The target is the bacterial large ribosomal subunit protein uL22.

Target sequence: MEVVAKAKYLRISPRKVNRVLAVIRNKEVSVSMNILKLLPHAAARVVLKTLKSAVANAKNNADLTVGNLVISQAIVGEGLRMKRFQPMARGSAGAILKRTSNITIAVKSREVK

Starting binder: NELEKIIEDLVKEFFKLMEIEEEVEEMSENGGHDGEEAYEILDYLFEEVVEELDEVLQELEEQ

This is the structural model for those sequences.
């Protein structure tokens, strides 16, 4: 049984988020949290926050312990691009598209051999 | 404890690669430097660091 948490429309590019997700994919939750705490990057903080939400959901809804959880999904998708209008030197405005990210993290109980 | 030190060092290397990639992205977005070859090298280096991290974590578990 997987327990999921999502974070949407994060102002961090999907490439940066995906680099962080690759580090934690298929690892134990405890190990992954320790790694994320060592990375001084905004993407790591957002991923850690989302992972903590999934763990809290697992503890509250399924009575699972942190030491028995593994990350079963760590996926980033491109979210809505946010339009920003900037004044141009000619007195007109130009549109700029900023990338956002949607993160999905799922955790499940580790299977016993 | 030496395995934990190696993990910390690998995470520091991972962070340095992220900083380098940000410089490559900045150059590409400004329309100057074509970063395609740099991204291929970065993909390889990121994969290498992740693989080394996985190996060290497996050794830690086996202790």
């Amino acid at each position: 049984m997987e327990v999921v948490a999502k974070a949407k429309y994060l102002r961090i590019s999907p490439r940066k988020v995906n680099r962080v997700l690759a580090v934690i994919r298929n690892k134990e939750v405890s190990v992954s949290m320790n790694i994320l705490k060592l990375l001084p990057h905004a993407a790591a903080r957002v991923v850690l926050k989302t992972l903590k939400s999934a763990v809290a959901n697992a503890k509250n809804n399924a009575d699972l312990t942190v030491g028995n959880l593994v990350i079963s999904q760590a996926i980033v998708g491109e979210g809505l691009r946010m339009k920003r209008f900037q004044p141009m030197a000619r007195g007109s405005a130009g549109a700029i598209l900023k990338r956002t990210s949607n993160i999905t993290i799922a955790v499940k109980s580790r299977e016993v051999k | 404890n030496e395995l934990e030190k190696i993990i910390e060092d690998l995470v520091k290397e991972f962070f340095k690669l992220m900083e380098i990639e940000e410089e490559v992205e900045e150059m590409s977005e400004n329309g100057g430097h074509d970063g395609e070859e740099a991204y291929e090298i970065l993909d390889y280096l990121f994969e290498e660091v992740v693989e080394e991290l996985d190996e060290v974590l497996q050794e830690l578990e086996e202790q």

All structures and binding effects described here are computed estimates that only experiments could confirm.

## Design 1

Q: What do E19R and L57V do to the starting binder? Its E19 has no stable partner, while L57, in helix 2, rests against target K27 and V31.

A: The modelled interface improves, and this becomes the current lead. V57 keeps the same partners and the new arginine finds no lasting one. Binder L53 now reaches target V23, and binder E61 hydrogen-bonds to the backbone of target E28. The smaller valine may let helix 2 settle closer, though neither edit is tested alone.

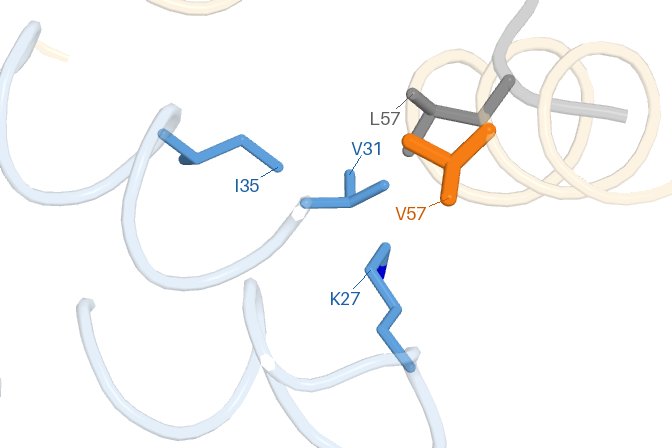
L57V beside target K27, V31 and I35, with the old side chain gray, the new one orange and target residues blue. Only one of the repeated predictions is pictured each time, with dashes for its possible hydrogen bonds; only those that persist from model to model count as bonds in the text.

## Design 2

Q: How do I7V, V11T and D54E fare? Binder I7 grazes target I35, V11 lies against target L38 and L39, and D54 forms a salt bridge with target K27.

A: The modelled interface deteriorates. V7 and T11 keep their neighbours, but E54 loses the bridge, and binder F15 and M18 leave target L39. Threonine's hydroxyl probably suits the leucine patch poorly, and glutamate may overshoot the lysine.

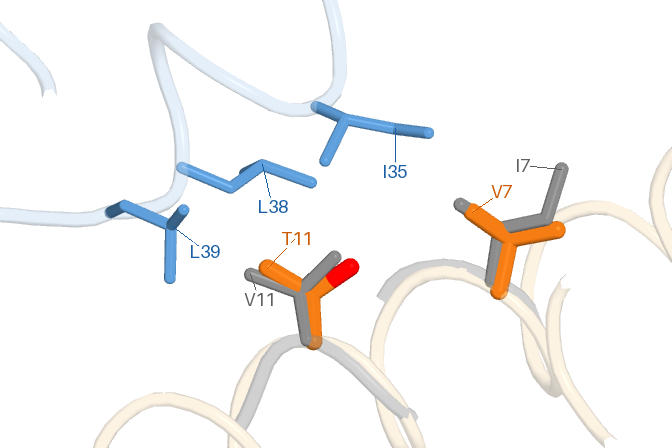
V11T and I7V with target I35, L38 and L39.

## Design 3

Q: What about I7A with F14H? Binder I7 only brushes target I35, whereas F14 sits against target R19, V23 and L39.

A: Here the modelled interface deteriorates sharply. No reliable bound arrangement emerges, so contacts cannot explain the result. Both edits remove hydrophobic bulk from helix 1, perhaps too much in combination.

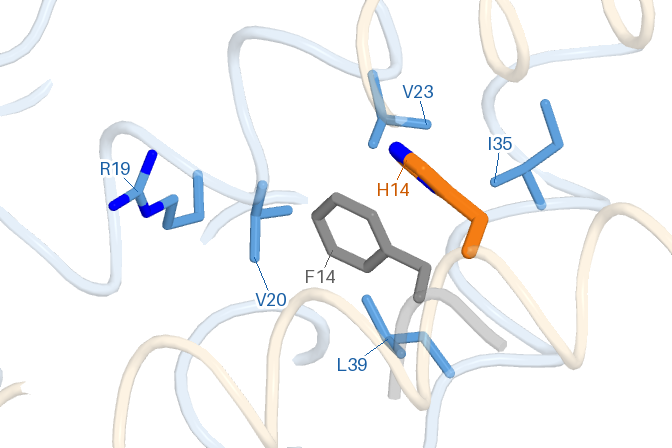
F14H overlaid on the earlier design's pose, with target R19, V20, V23, I35 and L39.

## Design 4

Q: What follows from V11I, M18V and E22D? Binder V11 touches target L38 and L39, and M18 touches target V20, L39 and H41. Binder E22 leans on target K16 and hydrogen-bonds to H41.

A: The modelled interface deteriorates. I11 adds target I35 and D22 bridges to target K16, but V18 retains only target H41. Short, branched valine plausibly cannot fill methionine's space.

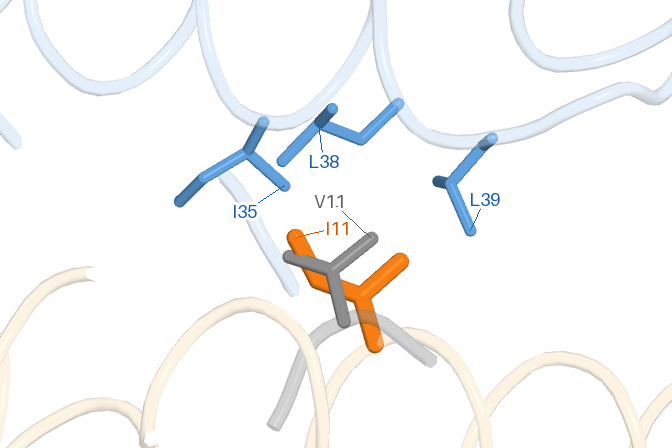
V11I next to target I35, L38 and L39.

## Design 5

Q: How do F14H, E21D and D54Y combine? Binder F14 contacts target R19, V23 and L39, E21 bridges to target R15 and R19, and D54 pairs with target K27.

A: The modelled interface deteriorates greatly. The binder shifts, with H14 touching target L39 and hydrogen-bonding to H41. D21 keeps its bridges, while Y54 spreads over target K27, V31 and I35. Trading a charge pair for a bulky ring may contribute to the shift, but no edit is isolated.

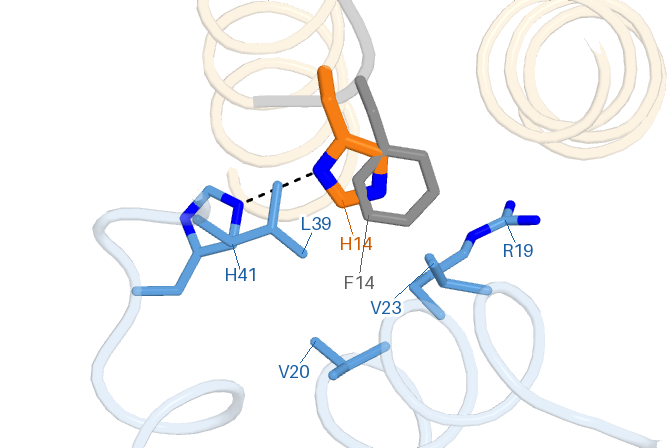
F14H among target R19, V20, V23, L39 and H41.

## Design 6

Q: What happens with F14L and E61Y? Binder F14 covers target R19, V23 and L39. Binder E61 hydrogen-bonds to the backbone of target E28, despite their like charges.

A: This pair makes the modelled interface deteriorate. L14 reaches only target V23, and Y61 exchanges the hydrogen bond for contact with target V31. The lost interactions seem to outweigh any relief from charge repulsion.

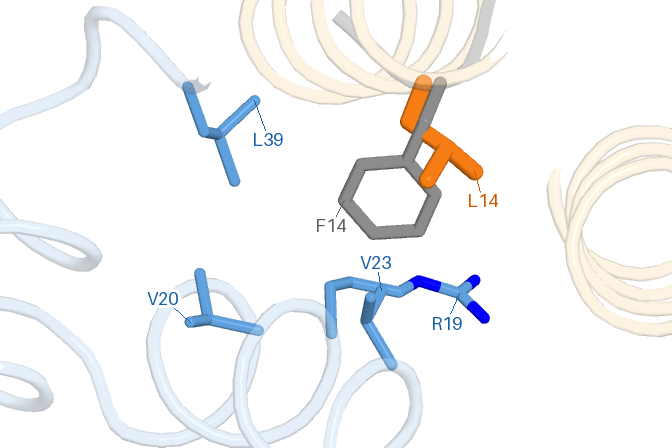
F14L with target R19, V20, V23 and L39.

## Design 7

Q: What do F15L, E22D and D54N bring? Binder F15 rests on target L39, P40 and H41, E22 engages target K16 and H41, and D54 bridges to target K27.

A: The modelled interface improves, and all three edits enter the current lead. L15 stays on target L39 and P40, and N54 hydrogen-bonds to target K27. D22 gains a salt bridge to target K16 while keeping the bond to H41. The shorter acid may fit well between those partners, although design 4 shows that it guarantees no gain.

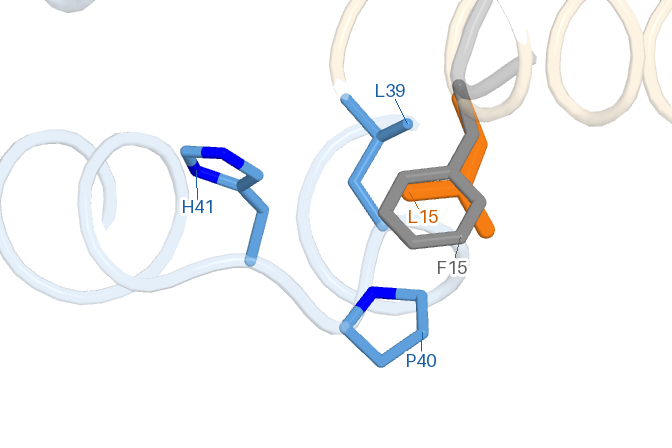
F15L beside target L39, P40 and H41.

## Design 8

Q: How does the current lead take F14H and Y39F? Binder F14 still meets target R19, V23 and L39, and Y39 lies along target R15.

A: The modelled interface is essentially unchanged, so neither edit is kept. H14 leaves target L39, holds V23 and hydrogen-bonds to the backbone of target R19, possibly offsetting the lost packing. F39 still touches target R15, suggesting the ring suffices for that contact.

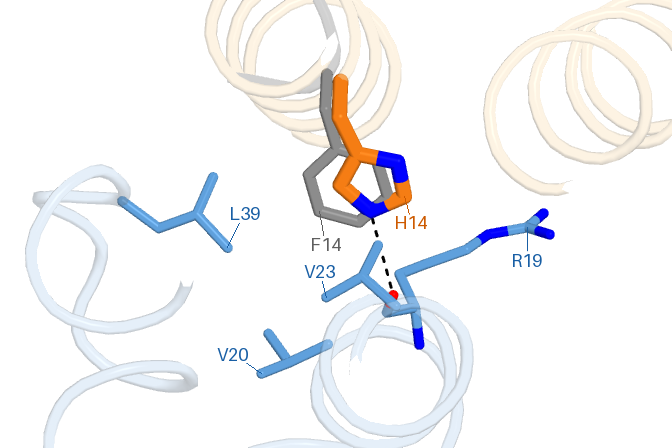
F14H near target R19, V20, V23 and L39.

## Design 9

Q: What if Y39F comes with E21L? Binder Y39 and E21 both touch target R15, and E21 also bridges to target R19.

A: The modelled interface deteriorates severely, and the binder cannot be placed with confidence. Since design 8 tolerates Y39F, suspicion falls on E21L, which removes a negative charge beside the target's arginines.

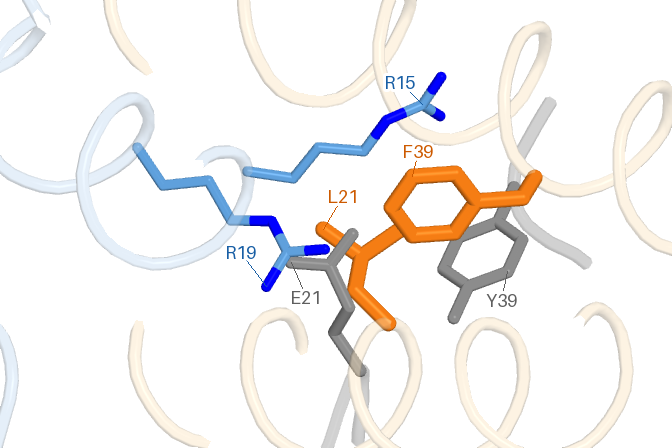
E21L and Y39F with target R15 and R19.

## Design 10

Q: What comes of N1S, F14H and S28E? Binder N1 and S28 make no persistent target contact, while F14 touches target R19, V23 and L39.

A: The modelled interface improves, making this the current lead. H14 again bonds to the backbone of target R19 and touches V23. Binder E8 gains target L38, and M18 gains target R19. Design 8 shows these same changes, and binder S1 and E28 have no steady partners, so contacts leave the gain unexplained. Extra negative charge might complement this basic surface.

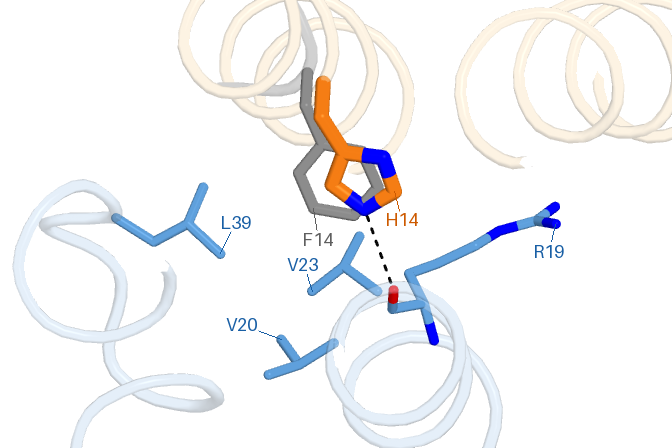
F14H facing target R19, V20, V23 and L39.

## Design 11

Q: What is the effect of K5R and V11I? Binder K5 has no regular partner, and V11 now nestles among target I35, L38 and L39.

A: The modelled interface holds level, and the current lead stays. Binder R5 remains unengaged and I11 meets the same residues, so this patch appears to accept a slightly larger aliphatic side chain.

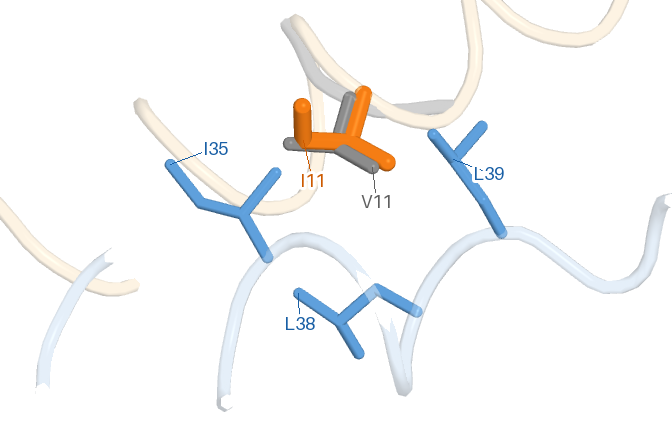
V11I against target I35, L38 and L39.

## Design 12

Q: How about M18L and H33P? Binder M18 contacts target R19, V20 and H41, while H33, in the loop, has no steady partner.

A: Little changes in the modelled interface, and the edits are dropped. L18 keeps target R19 and H41 but loses V20, and P33 stays unengaged. New links from binder E21 to target K16 and binder Y39 to target R15 may compensate.

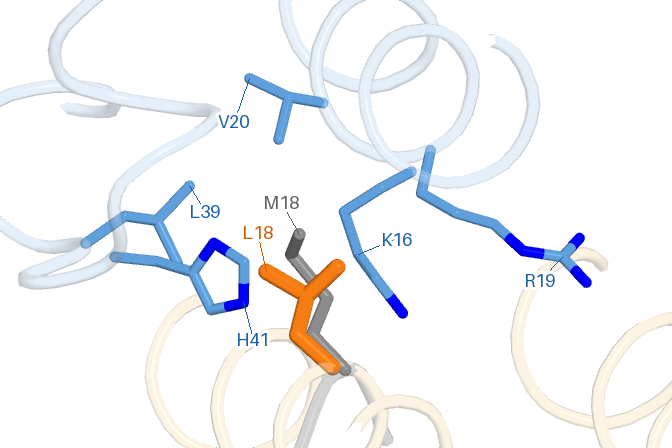
M18L with target K16, R19, V20, L39 and H41.

## Design 13

Q: What happens when V11I and M18L join E51R? Binder V11 touches target I35, L38 and L39, M18 touches target R19, V20 and H41, and E51 has no lasting contact.

A: The modelled interface stays about the same, leaving the current lead in place. I11 keeps its patch, L18 again misses target V20, and R51 finds no partner. Binder H14 gains target L39. Conservative hydrophobic swaps seem tolerated even together.

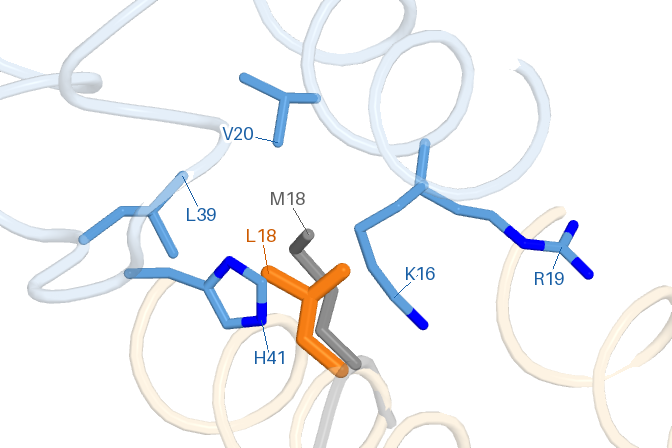
M18L amid target K16, R19, V20, L39 and H41.

## Design 14

Q: What do I7V and L42Q do? Binder I7 skims target I35, and L42 has no consistent target contact.

A: The modelled interface deteriorates. V7 still skims target I35, Q42 grazes target R19, and binder E8 loses target L38. These small changes explain little. Both edits may instead loosen the packing between the binder's own helices.

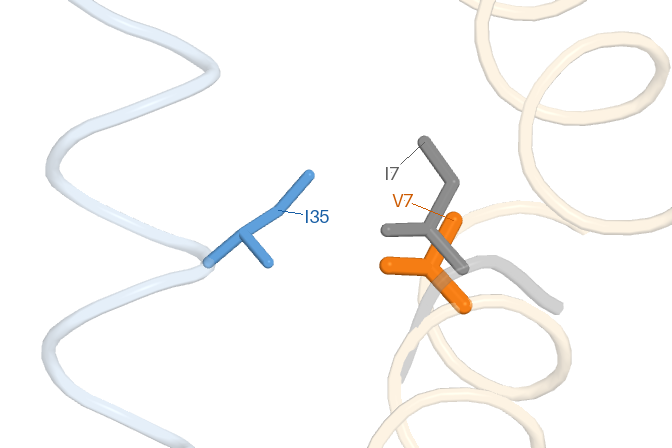
I7V beside target I35.

## Design 15

Q: How do E21D and F46W perform? Binder E21 touches target R15 and bridges to target R19, on which binder F46 also rests.

A: The modelled interface deteriorates markedly. D21 keeps the bridge but leaves target R15, while W46 bonds to the backbone of target R19 and reaches V23. Binder H14 loses its own bond to that backbone, and binder E8 and V11 lose target L38 and I35, respectively. The larger ring, the shorter acid or both may displace helix 1.

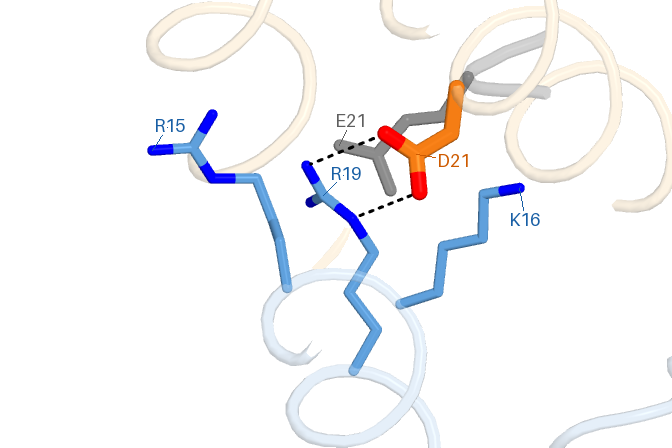
E21D with target R15, K16 and R19.

## Design 16

Q: What results from E8Y, M18Q and E25Y? Binder E8 lies on target L38, M18 meets target R19, V20 and H41, and E25 bridges to target K16.

A: With these edits the modelled interface deteriorates. Y8 keeps target L38, but Q18 makes only glancing contacts, Y25 has no stable partner, and binder D22 loses its bond to target H41. Reduced hydrophobic packing and a missing charge pair are both plausible causes.

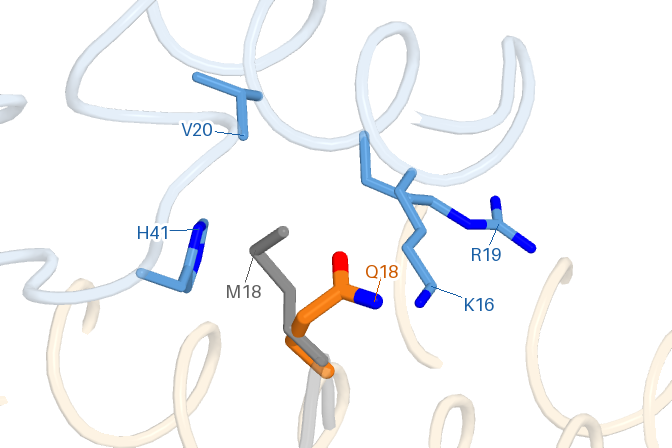
M18Q near target K16, R19, V20 and H41.

## Design 17

Q: What about V11F, Y39D and F46D? Binder V11 sits among target I35, L38 and L39, while Y39 and F46 lie against target R15 and R19, respectively.

A: The modelled interface deteriorates drastically, with no dependable complex to inspect. Phenylalanine may crowd the hydrophobic patch, and aspartates, though opposite in charge to the arginines, probably cannot replace the rings' broad surfaces.

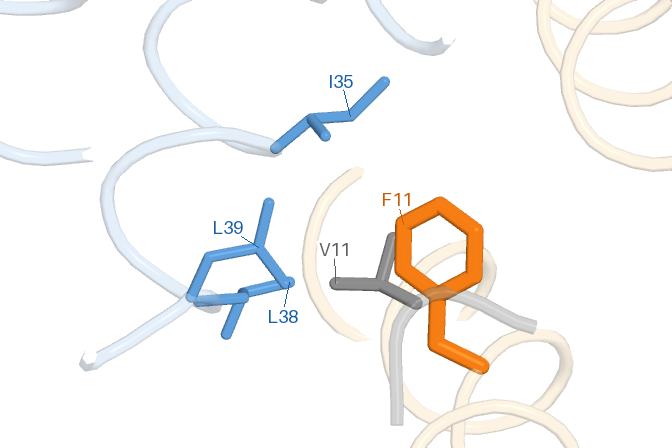
V11F superimposed on the earlier design's pose, with target I35, L38 and L39.

## Design 18

Q: How do E8Y, Y39F and D43K fare? Binder E8 touches target L38, Y39 touches target R15, and D43 bridges to target R19.

A: The modelled interface deteriorates steeply, and the binder's placement is uncertain. D43K is the likeliest cause, since it would replace attraction to target R19 with repulsion, but the other edits cannot be cleared.

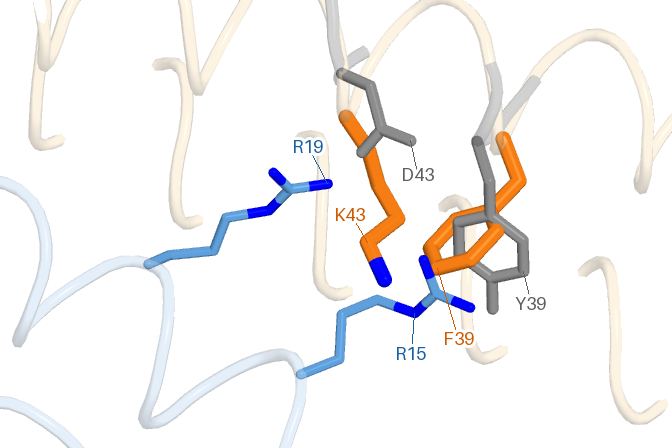
D43K and Y39F overlaid on the earlier design's pose, with target R15 and R19.

## What this target wants

Design 10 is the best overall, with a confidently modelled interface that improves greatly on the start. It carries N1S, F14H, F15L, E19R, E22D, S28E, D54N and L57V.

Final binder: SELEKIIEDLVKEHLKLMRIEDEVEEMEENGGHDGEEAYEILDYLFEEVVEELNEVVQELEEQ

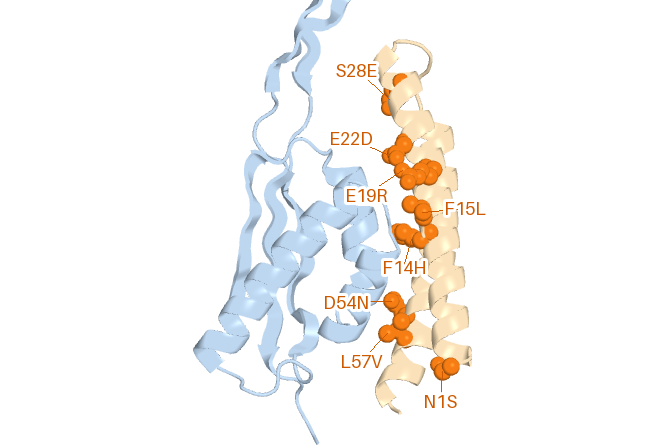
The whole final complex, with the target pale blue, the binder pale orange and side chains that differ from the start as orange spheres.

The predictions favor acids facing the target's basic residues: binder E21 and D43 at target R19, D22 and E25 at target K16, and E29 at target K98. Aromatic rings at binder positions 39 and 46 lie against target R15 and R19.

They also favor moderately sized hydrophobic side chains on helix 1: valine or isoleucine at 11 for target I35, L38 and L39, leucine at 15 for target L39 and P40, and methionine or leucine at 18 for target R19 and H41. Histidine at 14 can bond to the target backbone, but its value depends on the accompanying edits. On helix 2, aliphatic V50, L53 and V57 cover target A22, V23 and V31, while polar N54 and E61 hydrogen-bond to target K27 and E28.

The predictions disfavor designs that shrink binder I7, put a polar or aromatic residue at 11, put valine or glutamine at 18, shorten or neutralize E21, make L42 polar, reverse the charge of D43 or replace F46. Each of these edits comes with others, so its individual cost remains an inference.